Fitting a minibinder to ribosomal protein uL22

The site on large ribosomal subunit protein uL22 from Myxococcia posed a mixed chemical problem. Its helices presented valine, leucine and isoleucine side chains among arginines, lysines and acids, so a binder had to cover greasy surface without stranding the charges beside it.

Target sequence: MTEQKKPKREKAKAEARKQARQDGPVTARLQAARISARKVRVLADVVRGMPVGEAITVLSFQQRAGAPLLQRVLHSAVANADQRKLDIDQLVVADVQIDKAGVMRRHLPRAHGRATPIRKQLAHITVKLAAPAAE

Starting binder, a three-helix protein of 71 residues: QEFLERILEHFEKKSPELFERFMDLFEKWGKLIEKFESGDDDDDDEYEKFRKKVLRFKKEFLEIFREIRHQ

All structures and outcomes here were computed, with each predicted complex judged at its interface, and none was measured. Each mutant was compared with the parent, meaning the best design up to that point. Substitutions always refer to the binder.

1. F36L, Y47M and F65H were together predicted to be affinity-neutral. Leu36 kept contact with target Lys39 and added Val42 and Ala65, while Met47 gave up tyrosine's hydrogen bond to the target Arg38 backbone. His65 left target Val58 but hydrogen-bonded to Glu54. Gains and losses may have cancelled, and the parent stayed.

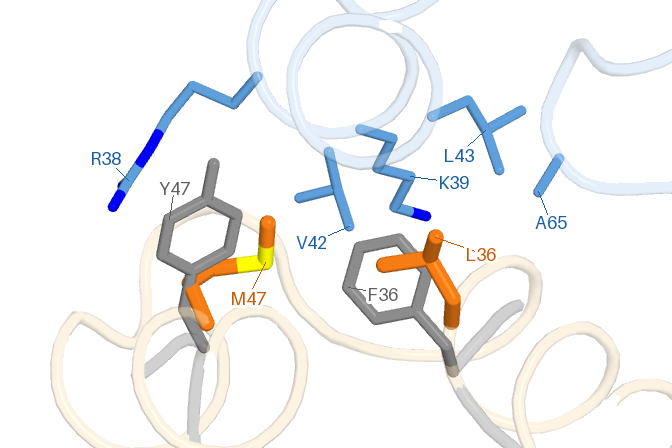
Y47M and F36L near target Arg38, Lys39, Val42, Leu43 and Ala65, with old side chains gray, new ones orange and target residues blue. Throughout, dashed lines are the polar contacts of just the one model drawn; a bond that most other predictions lack is treated as absent in the text.

2. Following Q1D, the binder was expected to hold the target about as tightly as the parent. At the binder's amino terminus, Gln1 had only grazed target His75, and Asp1 found no lasting partner. The substitution was not kept.

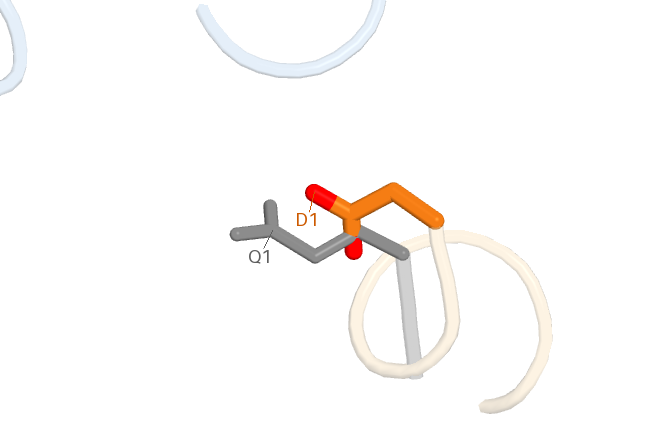
Q1D, with the old binder laid onto the new pose and no target residue near enough to draw.

3. With D44E and F50W installed, the mutant was modelled as an equivalent binder and set aside. Both helix 3 substitutions preserved the existing chemistry: Glu44 still formed a salt bridge with target Arg38, and Trp50 still rested on target Val42.

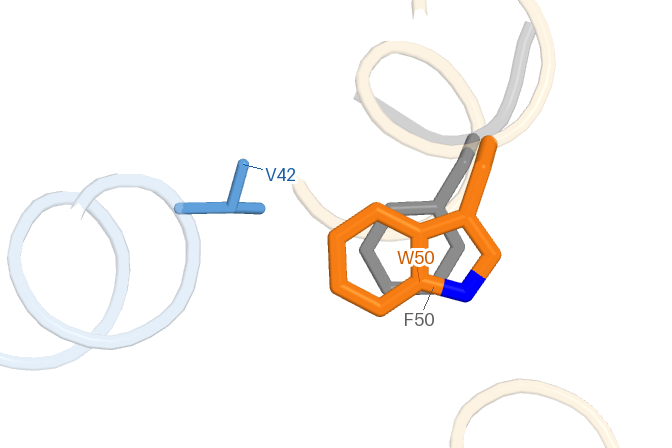
F50W beside target Val42.

4. Under I33F and R51W, predicted binding was essentially unaffected. In helix 2, Phe33 kept target Gln62 and exchanged Arg64 for Leu43 and Ala65. Trp51 covered target Val42 and replaced arginine's salt bridge to Asp45 with a hydrogen bond. Neither ring was retained.

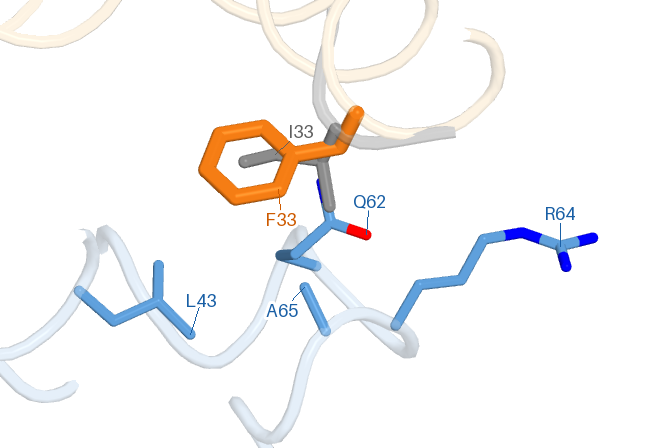
I33F among target Leu43, Gln62, Arg64 and Ala65.

5. The F22V and E34K mutant performed on par with the parent in the prediction. Val22 no longer reached target Thr57, and Lys34 put a positive charge beside target Arg64, which Glu34 had scarcely met. Both looked unhelpful, so the contacts did not explain the tolerance. The parent stayed.

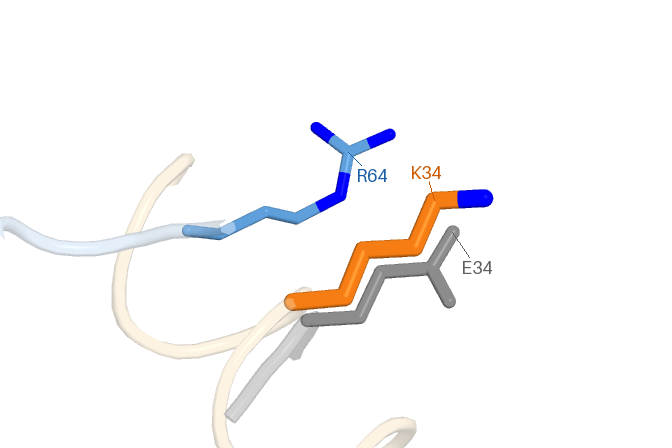
E34K next to target Arg64.

6. E37Q, Y47A and K58M were predicted to reduce affinity greatly and were rejected. No reliable bound arrangement emerged, so only the old contacts could be read. Glu37 had hydrogen-bonded to target Lys39 and Ala65, Tyr47 to the Arg38 backbone, and Lys58 to the backbone of Asp45, Val46 and Arg48. Disturbing these polar anchors together may have been too much.

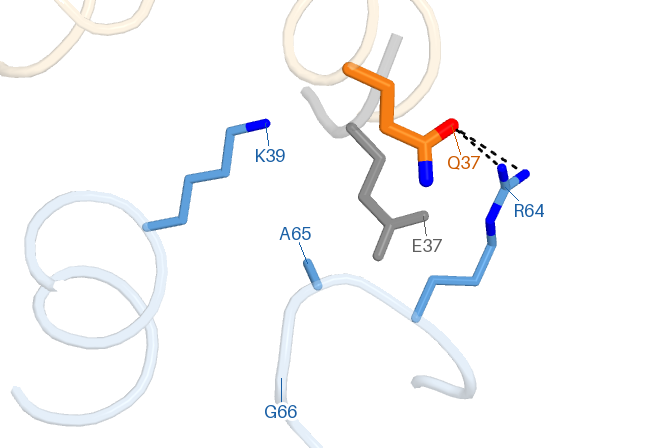
E37Q with target Lys39, Arg64, Ala65 and Gly66.

7. Following I33L, E37H and V54M, the binder was expected to bind more tightly, and it became the parent. In helix 3, Val54 had touched only target Val42, whereas the longer, flexible Met54 also reached Leu43 and Val46. His37 preserved the hydrogen bonds to target Lys39 and Ala65 and also lay against Ala65, while Leu33 kept Gln62 but left Arg64. Fuller nonpolar coverage was a plausible cause, though no single substitution could be credited.

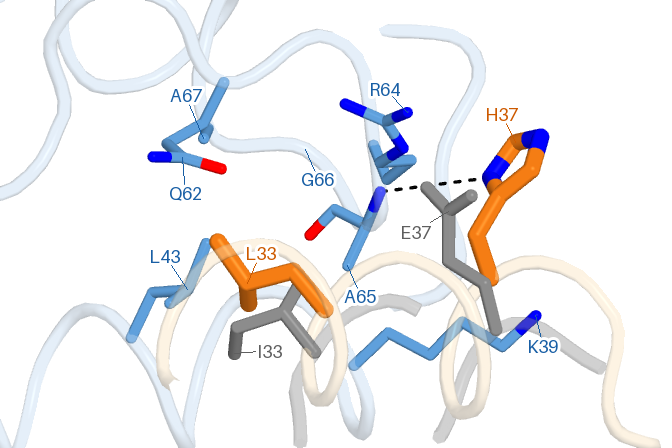
E37H and I33L near target Lys39, Leu43, Gln62, Arg64 and Ala65.

8. With I7Y, F26T and F65K installed, the mutant was modelled as an inferior binder and dropped. In helix 1, Tyr7 met target Thr57 instead of Gly53. Thr26 and Lys65 both lost the contact their phenylalanines had made with target Val58, and binder Trp29 lost its hydrogen bond to that valine's backbone. Uncovering Val58 probably outweighed a new backbone hydrogen bond between Thr26 and target Gln62.

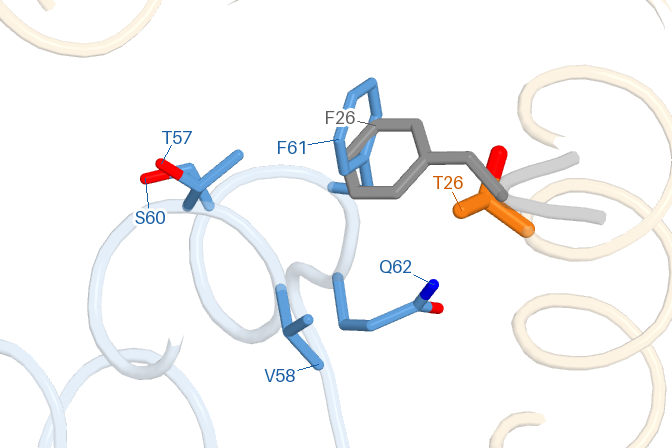
F26T beside target Thr57, Val58, Ser60, Phe61 and Gln62.

9. Under F36D, computed binding was about unchanged, and the parent stayed. Phe36 had leaned on target Lys39 and Ala65, while Asp36 merely brushed Lys39 and Arg64. Nearby polar contacts lapsed, but binder Arg6 gained a salt bridge with target Asp89. The ring seemed dispensable here, and an acid brought no evident benefit despite its basic neighbours.

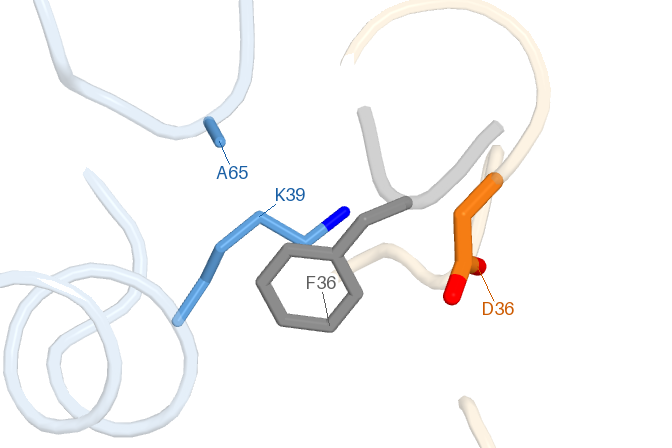
F36D near target Lys39 and Ala65.

10. The F22P and L33Q mutant performed far worse than the parent in the prediction and was discarded. Pro22 lost target Thr57, and although Gln33 still met target Gln62, binder His37 lost its hydrogen bond to Ala65. Val22 had shed the same Thr57 contact harmlessly, so proline's disruption of helix 2, or the polarity of Gln33, was a likelier cause.

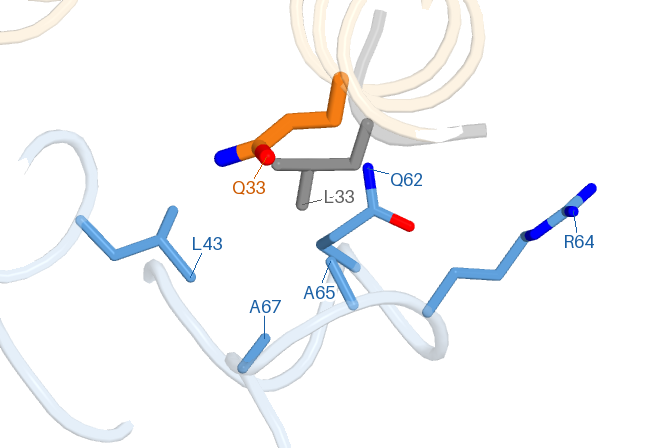
L33Q among target Leu43, Gln62, Arg64, Ala65 and Ala67.

11. E34Q, Y47G and R51L were predicted to be affinity-reducing and were not kept. Gln34 and Leu51 gave up salt bridges with target Arg64 and Asp45, respectively. Gly47 abandoned target Arg38 and hardly reached Val42. Since each position had tolerated another substitution, the cost may have been cumulative, or may have reflected glycine loosening helix 3.

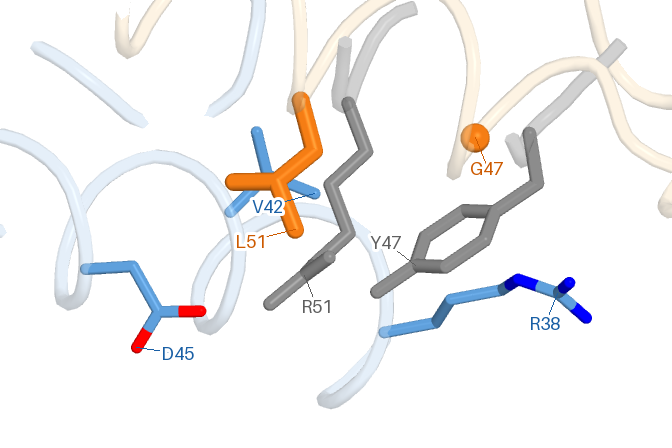
R51L and Y47G beside target Arg38, Val42 and Asp45.

12. Following L4A, tighter binding was expected, and this mutant became the parent. Leu4 had pressed against target Thr57, Ser60 and Phe61, whereas Ala4 touched only Phe61. However, binder Leu8 now reached target Thr57, and binder Phe3 reached His75. The smaller side chain probably let helix 1 settle more comfortably, even as it made less contact itself.

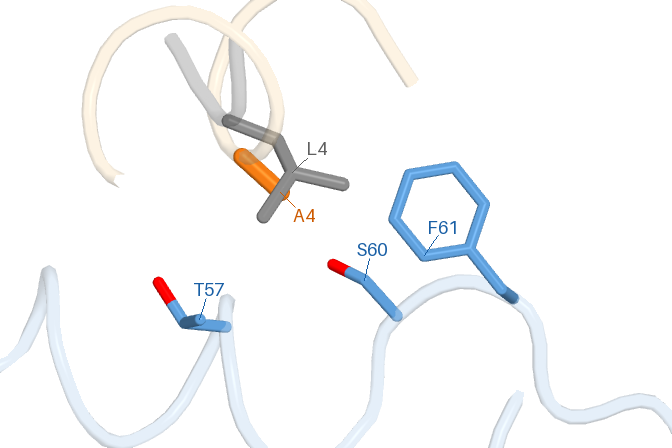
L4A next to target Thr57, Ser60 and Phe61.

13. With L33M installed, the mutant was modelled as an equivalent binder. Met33 kept leucine's contact with target Gln62 and extended to Leu43, with nothing else changing. The extra reach apparently added little, and Leu33 stayed.

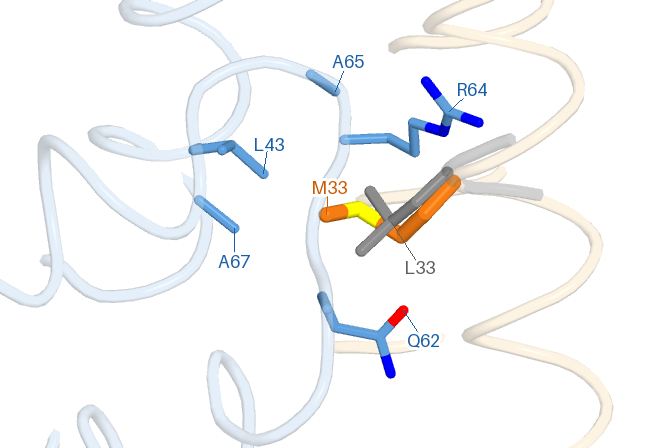
L33M among target Leu43, Gln62, Arg64, Ala65 and Ala67.

14. Under L33V, M54I and F65L, predicted binding was much worse, and the parent stayed. Ile54 retained target Val42 and Val46 but lost Leu43, which Val33 now touched along with Gln62. Leu65 kept target Glu54 but fell short of Val58. Reduced reach may have loosened the fit, and valine and isoleucine, branched close to the backbone, also suit helices less well.

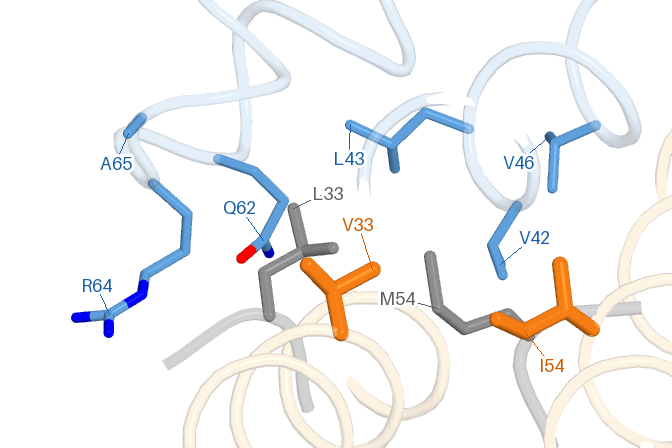
M54I and L33V near target Val42, Leu43, Val46 and Gln62.

15. The Q1D and L62V mutant performed better than the parent in the prediction and replaced it. Gln1 had been lying against target Phe61, and Asp1 instead hydrogen-bonded to Gln71 and His75. Val62 largely withdrew from target Met50. Q1D had been neutral in the starting design, so the earlier substitutions may have brought new partners within reach, although L62V could also have contributed.

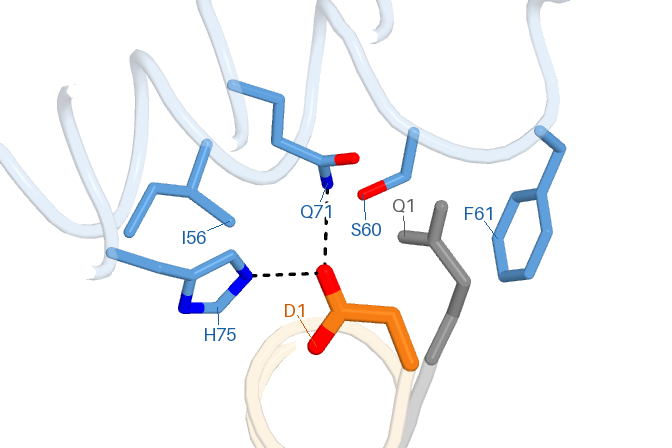
Q1D with target Ile56, Ser60, Phe61, Gln71 and His75.

16. F26L, F36R and F61M were predicted to be affinity-reducing and were rejected. Leu26 still touched target Val58 and Phe61, and Met61 still touched Val58, but Arg36 lost the phenylalanine's contacts with target Lys39, Val42 and Ala65. Binder Trp29 lost both target Val46 and its hydrogen bond to Val58. The rings at 26 and 61 may have braced it, and Arg36 may have been repelled by Lys39.

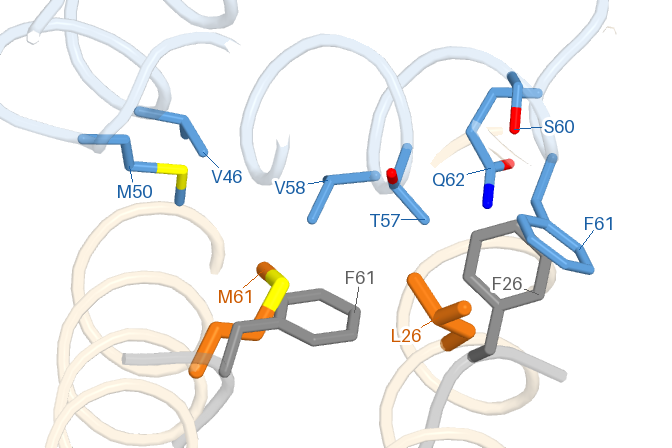
F26L and F61M near target Val46, Met50, Thr57, Val58 and Phe61.

17. Following F65H, the binder was expected to bind less tightly, so Phe65 stayed. His65 gained a hydrogen bond to target Glu54 but lost Val58, with no other contact changing. Nonpolar cover appeared to be worth more than that bond. In the neutral first mutant, the accompanying substitutions or the different parent may have masked this cost.

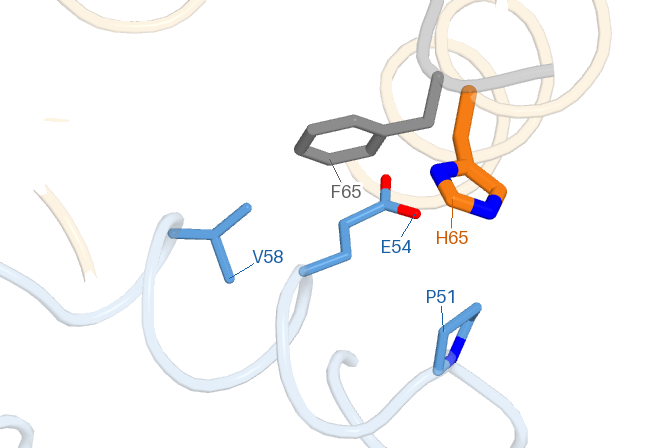
F65H beside target Pro51, Glu54 and Val58.

18. With L33M and F61M installed, the mutant was modelled as a far inferior binder and discarded. Met33 again added target Leu43 and Met61 kept Val58, but binder Trp29 lost Leu43 and its hydrogen bond to Val58. Because L33M alone had been neutral in an earlier parent, suspicion fell on F61M or on the pairing.

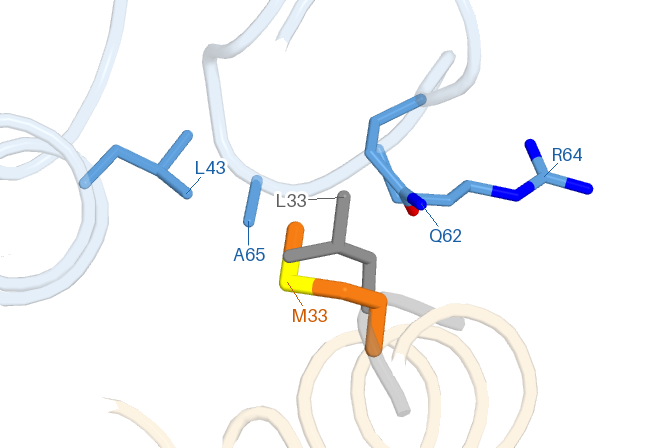
L33M near target Leu43, Gln62, Arg64 and Ala65.

The best design was mutant 15, carrying Q1D, L4A, I33L, E37H, V54M and L62V. It was predicted to bind far better than the starting design, with a confidently modelled interface.

Final sequence: DEFAERILEHFEKKSPELFERFMDLFEKWGKLLEKFHSGDDDDDDEYEKFRKKMLRFKKEFVEIFREIRHQ

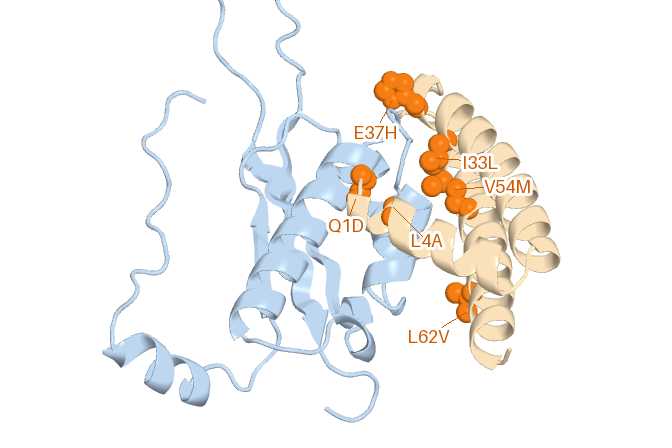
The final complex, with the target pale blue, the binder pale orange and side chains that differ from the start as orange spheres.

The predictions favored a nonpolar centre. Binder Phe26, Phe61 and Phe65 covered target Val58, while Trp29 hydrogen-bonded to its backbone and joined the long Met54 over target Leu43 and Val46. Position 4 did better small, and position 33 accepted several nonpolar side chains. Around this centre, the favored design placed binder Asp1 by target Gln71 and His75, His37 by Ala65, an acid at 44 and Tyr47 by Arg38, Arg51 by Asp45, and Lys58 along the backbone of Asp45, Val46 and Arg48.

The predictions argued against histidine at 65 and, less directly because substitutions came in groups, against losing the rings at 26 and 61, putting proline or glycine in the helices, or removing several polar anchors at once.